Researcher: The target is the RNA 2',3'-cyclic phosphodiesterase of Salipaludibacillus: MSDFHSFIGIPLNQQINKVFSQLQSDYELEKYYKKIVDKHDFHLTLLYLGGWDAQNRVKLWERLNKRVNAYPTVSLRFQQLDFFGKPKQPGVFYVKAAENPHLSNLHTIFQEEAAALNFPLEKRSFKPHVTLAKRWKVTTSNKPKHWEFPMEMNDVFVTADTVCLYRVHPHKQSMYERLSTINLSE

The starting design is a 63-residue minibinder: MKDEEIDKMTASELLDYMEKFDYKSSNIELYTTAQIKIDQGLDDDEEMLSKLRFFIKNKLLKR

Folding the sequences together gives this model.
């Protein structure tokens, strides 16, 4: 049996979701992208697990619960919009998380625990972000010229007090189902 | 469509092409993997691109 795809990430809150939804509207992202992230789906990914089997996923989640339940809350700062993919037809439009040693360390912990269970880790550096839209819609047209990445946005601060295990539903508008949560410590 | 054109497509363009066919019954796993890789900023992952190109060339076009 094929296992579903999953990832571990930090959910945002209702207030921040409204801010990010407004950014989607302000930049008219639905004109350019096939997938506009549902406002209930905004998150910062810590570790993508893909279709890793249920037994390993459960073992990982148990190990993470034990290791990070005393981990302090993480103060996130969002100040820039940026992109992944082709500069003229960016495949992903996202909110960039400012560099944060506590966030980076949390990511490292998740990688260590996954590697202990033989999960094949991504070698590229951690680029913490919140995706607003993905999959460029028009293959021959370029982005608006006024999209000069990275673009500034009003500072947004979020206290990350939970980490969530998500299931991916690739065909739903709201793609990410929250399966379980670890509470971080104040 | 020529192989040369497929080899120049981005991950997103390859997914767009797959969506024109009934990929759900043939390769939902590859489709879902590619979507996740794109979201991670890994749309240039050569293993993923190779699998997408192979699937299109050999499973969708050759049949």
């Amino acid at each position: 049996m094929s296992d579903f795809h999953s990832f571990i990430g930090i959910p945002l809150n209702q207030q921040i979701n409204k801010v990010f939804s407004q950014l989607q509207s302000d930049y008219e992202l639905e004109k350019y992208y096939k997938k506009i992230v549902d406002k209930h789906d905004f998150h910062l990914t810590l570790l993508y697990l893909g279709g890793w089997d249920a037994q390993n996923r459960v073992k990982l989640w148990e190990r993470l619960n034990k290791r990070v339940n005393a981990y302090p809350t993480v103060s996130l700062r969002f100040q820039q919009l940026d992109f992944f993919g082709k500069p003229k037809q960016p495949g992903v439009f996202y909110v960039k998380a400012a560099e944060n040693p506590h966030l980076s360390n949390l990511h490292t912990i998740f990688q260590e625990e996954a590697a202990a269970l033989n999960f094949p880790l991504e070698k590229r550096s951690f680029k913490p972000h919140v995706t607003l839209a993905k999959r460029w819609k028009v293959t021959t047209s370029n982005k608006p010229k006024h999209w000069e990445f990275p673009m500034e946005m009003n500072d947004v601060f979020v206290t990350a007090d939970t980490v969530c295990l998500y299931r991916v539903h690739p065909h739903k508008q709201s793609m990410y189902e929250r399966l379980s949560t670890i509470n971080l410590s104040e | 469509m020529k192989d040369e054109e497929i080899d120049k497509m981005t991950a997103s363009e390859l997914l767009d092409y797959m969506e024109k066919f009934d990929y759900k019954s043939s390769n939902i796993e590859l489709y879902t993997t590619a979507q996740i890789k794109i979201d991670q900023g890994l749309d240039d992952d050569e293993e993923m691109l190779s699998k997408l190109r192979f699937f299109i060339k050999n499973k969708l076009l050759k049949r």

Where do they meet?

Modeller: On the binder's second helix, D16 and E19 form salt bridges with target K34 and R135. Its third helix lies against target H5, Y48, T131, K134, P170 and H171, and the following loop reaches target R124. All structures and binding effects here are computed predictions, not laboratory measurements.

Researcher: The starting design is our incumbent. Binder I36, in the third helix, rests against target Y48. Would I36→L change binding?

Modeller: No, predicted binding is essentially the same. Leucine keeps that contact and adds target H5 and V168, but binder K24 leaves target H171 and binder D39 loses its salt bridge. Gains and losses may cancel, and isoleucine stays.

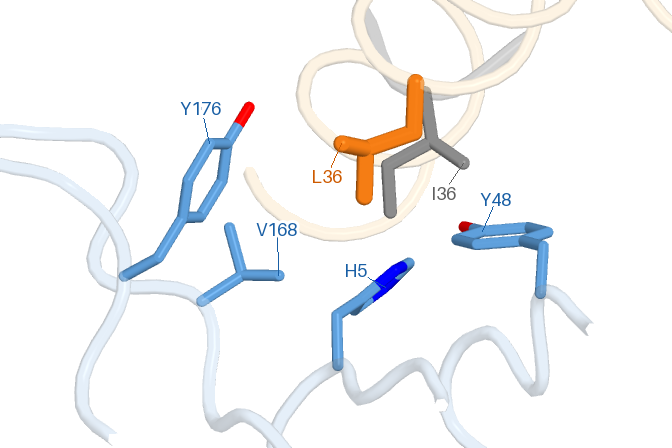
I36→L, with the old side chain gray, the new one orange, and target H5, Y48, V168 and Y176 blue. Throughout, dashed lines are the polar contacts of just the one model drawn; only those that persist from model to model count as bonds in the text.

Researcher: On the same helix, T33 grazes target H5. Is T33→S predicted to be an improvement?

Modeller: No, a step backward, with no reliable bound arrangement. Serine removes a methyl group, but so slight a contact does not explain the loss.

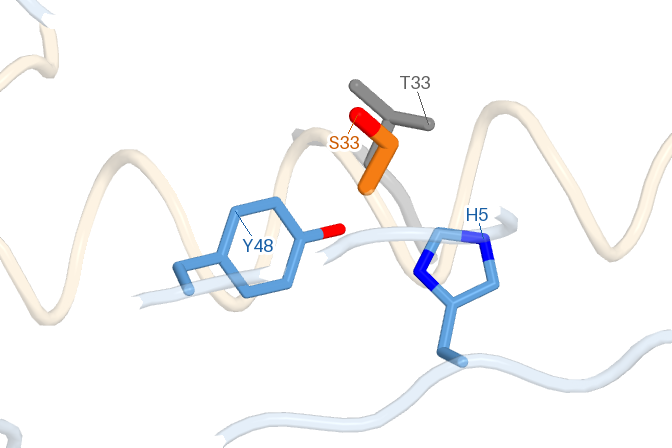
T33→S beside target H5 and Y48.

Researcher: Binder E13, in the second helix, has no consistent target partner. True or false: E13→T would outperform the incumbent.

Modeller: False, they tie in the predictions. Threonine only brushes target V138, probably too lightly to matter.

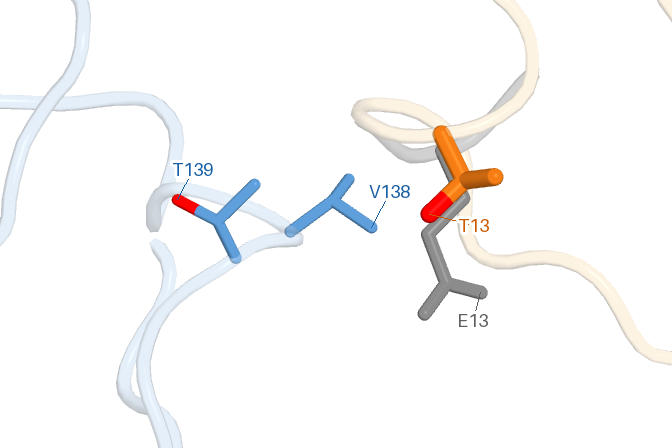
E13→T beside target V138 and T139.

Researcher: Binder I28, in the third helix, leans on target P170 and H171. Would I28→V bind any differently?

Modeller: No, about the same, as modelled. The smaller valine scarcely reaches either. New contacts elsewhere, including a hydrogen bond from binder Q40 to target T45, may compensate.

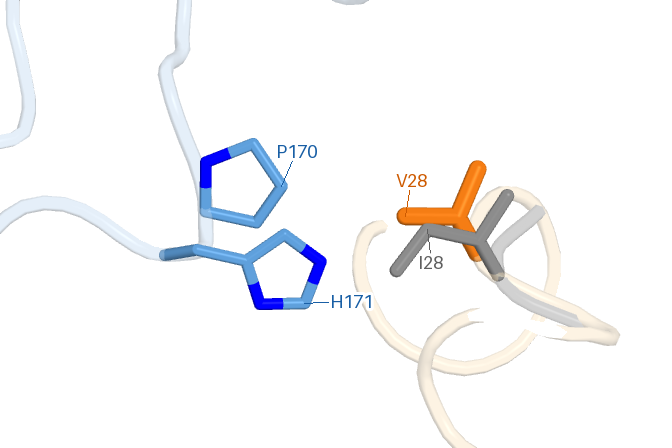
I28→V beside target P170 and H171.

Researcher: Further along, binder D39 has a backbone hydrogen bond with target H129, a hydrogen bond to T131 and a salt bridge with K134. Is D39→E an improvement?

Modeller: Yes, a predicted improvement, and it becomes the incumbent. Glutamate keeps the target H129 and K134 interactions, makes a backbone hydrogen bond with T131 and hydrogen-bonds to Y176. Binder Q35 also bonds to target P170's backbone, and binder I36 meets target V168 and Y176. The extra methylene plausibly lets the same charge sit more comfortably.

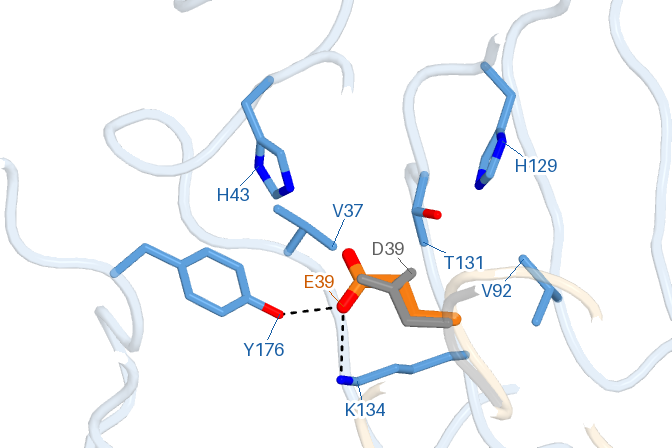
D39→E among target residues including H129, T131, K134 and Y176.

Researcher: Binder I28 still contacts target P170 and H171. True or false: I28→L would beat the new incumbent.

Modeller: False, a computed tie. Leucine retains only target H171, suggesting that the exact aliphatic shape matters little here.

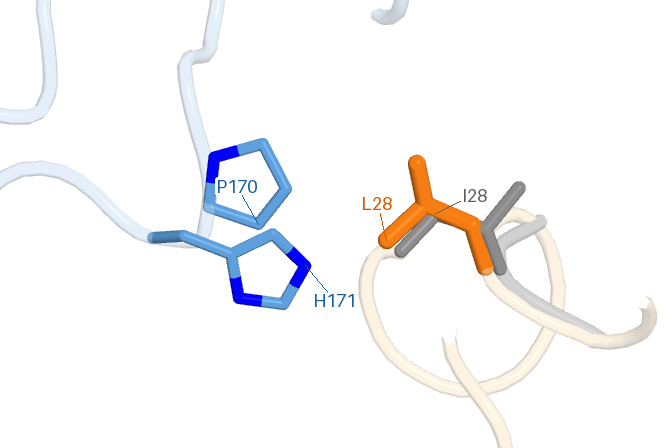
I28→L beside target P170 and H171.

Researcher: Binder Y31, a turn away, also lies against target P170 and H171. Would Y31→Q alter binding?

Modeller: Yes, it is predicted to bind more weakly. Glutamine finds no lasting partner, and binder Q35, I36 and E39 each lose an interaction. The aromatic ring may help seat the whole helix.

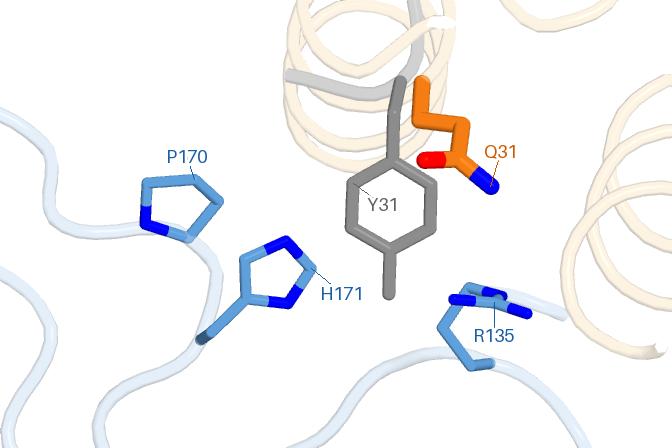
Y31→Q beside target R135, P170 and H171.

Researcher: In the second helix, binder E19 pairs with target K34 and R135. Is E19→R expected to improve on the incumbent?

Modeller: No, a large step backward, with no dependable pose. Arginine puts positive charge beside positive partners, probably turning attraction into repulsion.

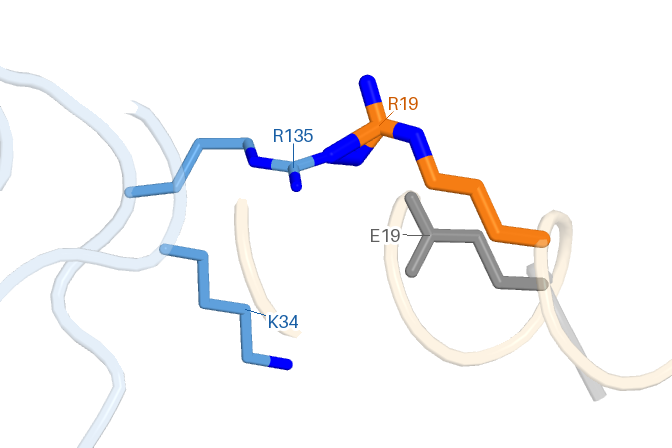
E19→R beside target K34 and R135.

Researcher: True or false: E19→A, at that same salt-bridging position, would outperform the incumbent.

Modeller: False, it is predicted to underperform badly, and its placement is uncertain. Alanine is uncharged, so losing the glutamate appears costly even without repulsion.

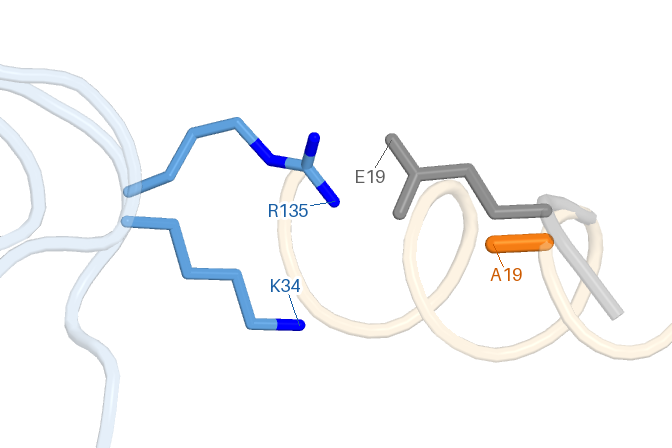
E19→A beside target K34 and R135.

Researcher: Binder E29, in the third helix, touches and hydrogen-bonds to target H5. Would E29→Y make a difference?

Modeller: No, essentially none to predicted binding. Tyrosine makes a backbone hydrogen bond with target H5 and rests against H5 and G51. Binder T10 loses target K86 and binder Q35 loses its bond to target P170, perhaps offsetting any gain.

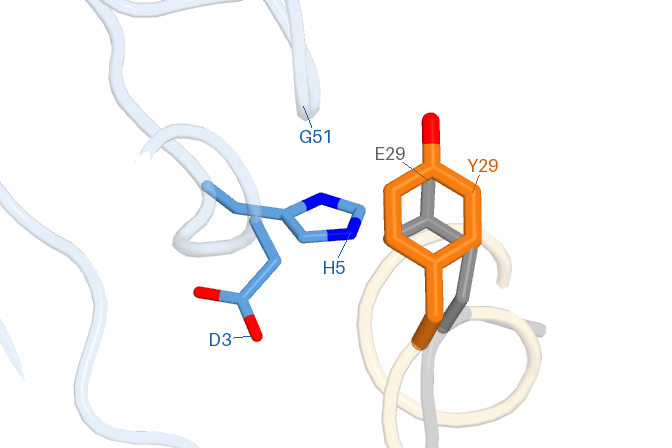
E29→Y beside target D3, H5 and G51.

Researcher: Binder D44, in the loop after that helix, forms a salt bridge with target R124. Is D44→A an improvement?

Modeller: No, a predicted step backward. Alanine hardly reaches the arginine, and binder Q35 again loses its bond. The missing charge pair is the likely cause.

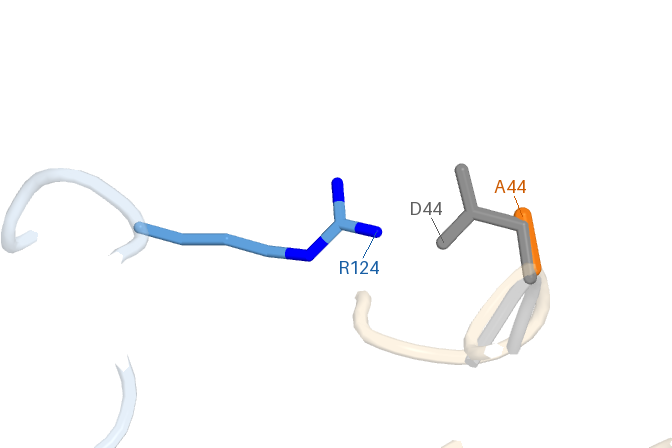
D44→A beside target R124.

Researcher: The incumbent's E39 engages target H129, T131, K134 and Y176. True or false: E39→N would outperform it.

Modeller: False, it falls far behind in the predictions, without a trustworthy pose. Asparagine is shorter and neutral, so it probably sacrifices both glutamate's reach and the salt bridge that even aspartate makes.

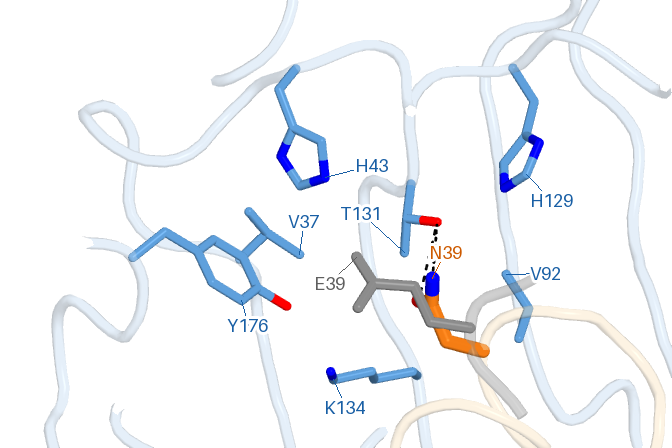
E39→N among target residues including H129, T131, K134 and Y176.

Researcher: Back at binder E19, the partner of target K34 and R135, would E19→Y change binding?

Modeller: Yes, predicted binding is far weaker, with no convincing placement. An aromatic ring apparently cannot replace the carboxylate. Together with the arginine and alanine trials, this points to a need for negative charge.

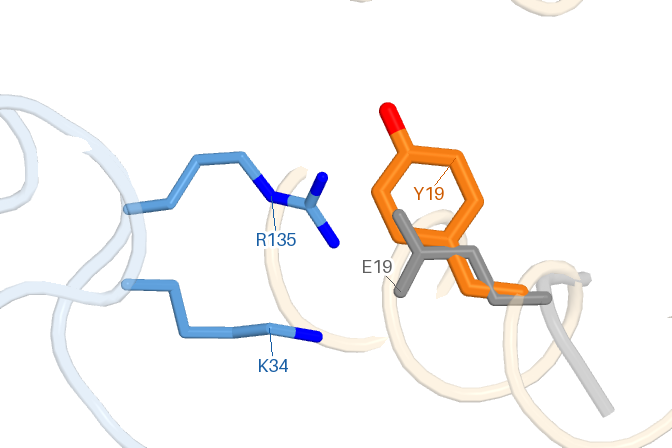
E19→Y laid onto the earlier design's pose, beside target K34 and R135.

Researcher: Binder S12, early in the second helix, just brushes target R135. Is S12→E predicted to be an improvement?

Modeller: Yes, and it joins D39→E in the incumbent. Glutamate forms a salt bridge with target R135, which binder Q35 now contacts too, and binder E39 gains a hydrogen bond to target T131. These gains seem to outweigh lost packing against target K86 and H5.

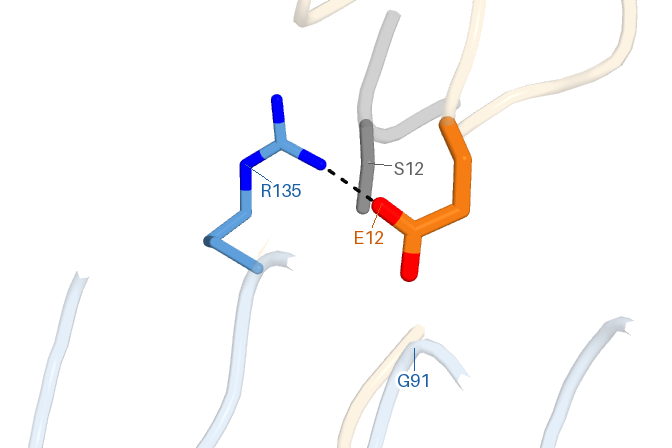
S12→E beside target G91 and R135.

Researcher: Binder G41, in the loop just past the third helix, lightly touches target F84 and R124. True or false: G41→A would outperform the incumbent.

Modeller: False, it is predicted to do far worse and cannot be placed reliably. Those faint contacts do not explain it. Glycine may permit a backbone turn or a close approach that a methyl group hinders.

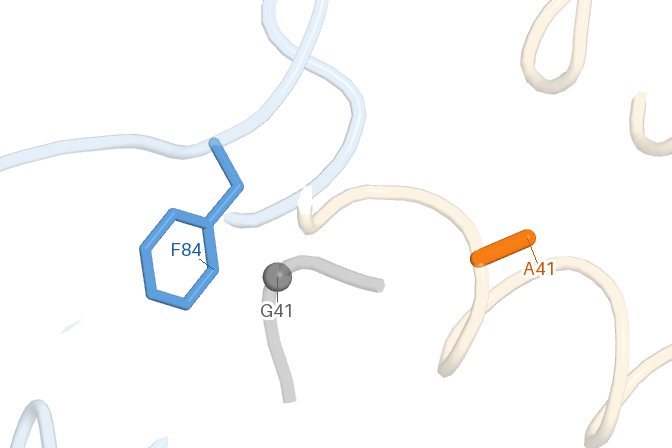
G41→A laid onto the earlier design's pose, beside target F84.

Researcher: Binder I36 now sits against target Y48 and V168. Would I36→F bind any differently?

Modeller: Yes, more strongly in the predictions, so it is kept. Phenylalanine contacts target F7, T45 and Y48, while binder T32 trades target P170 for H5. The larger, flat ring probably suits this aromatic patch better than an aliphatic chain, although leucine's tie comes from an earlier incumbent.

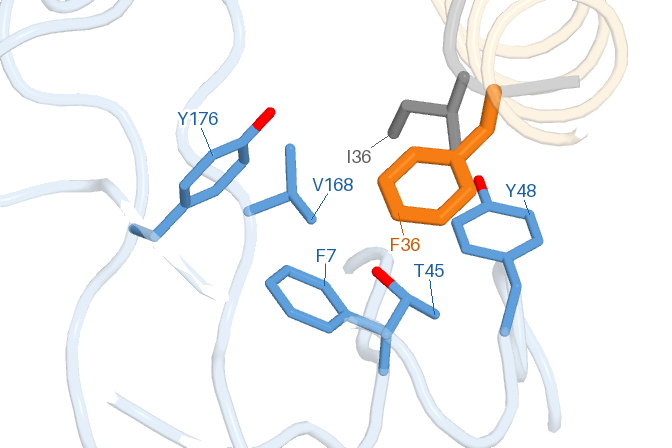
I36→F among target F7, T45, Y48, V168 and Y176.

Researcher: Which design is best overall?

Modeller: The one carrying S12→E + I36→F + D39→E. It is predicted to bind far better than the start, with a confidently modelled interface: MKDEEIDKMTAEELLDYMEKFDYKSSNIELYTTAQFKIEQGLDDDEEMLSKLRFFIKNKLLKR

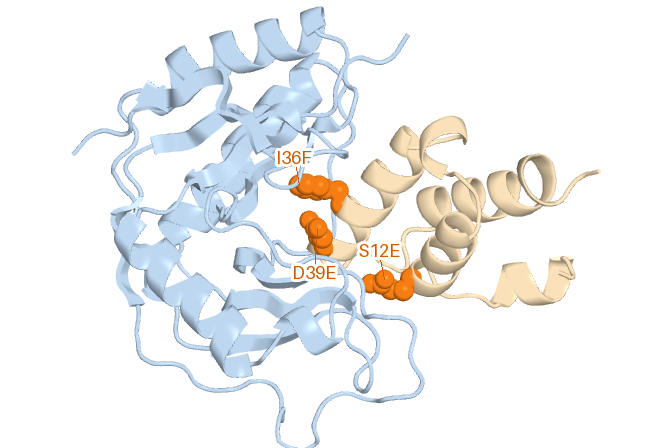
The final complex, with the target pale blue, the binder pale orange and the side chains changed from the start as orange spheres.

Researcher: What does this target want from a binder?

Modeller: The predictions favor acidic side chains facing its basic ones. That means binder E12 at target R135, binder E19 at target K34 and R135, and binder D44 at target R124. At binder position 39 they favor glutamate, which pairs with target K134 and apparently benefits from its length. Alongside these charges, they favor aromatic rings at binder positions 31 and 36, the latter against target F7 and Y48.

Binder positions 13, 28 and 29 tolerate the mutations tried, without gain. The predictions argue against neutralizing binder positions 19, 39 or 44, reversing the charge at 19, or trading Y31 for glutamine. They also favor keeping binder T33 and G41, where even a small mutation is costly despite little direct contact.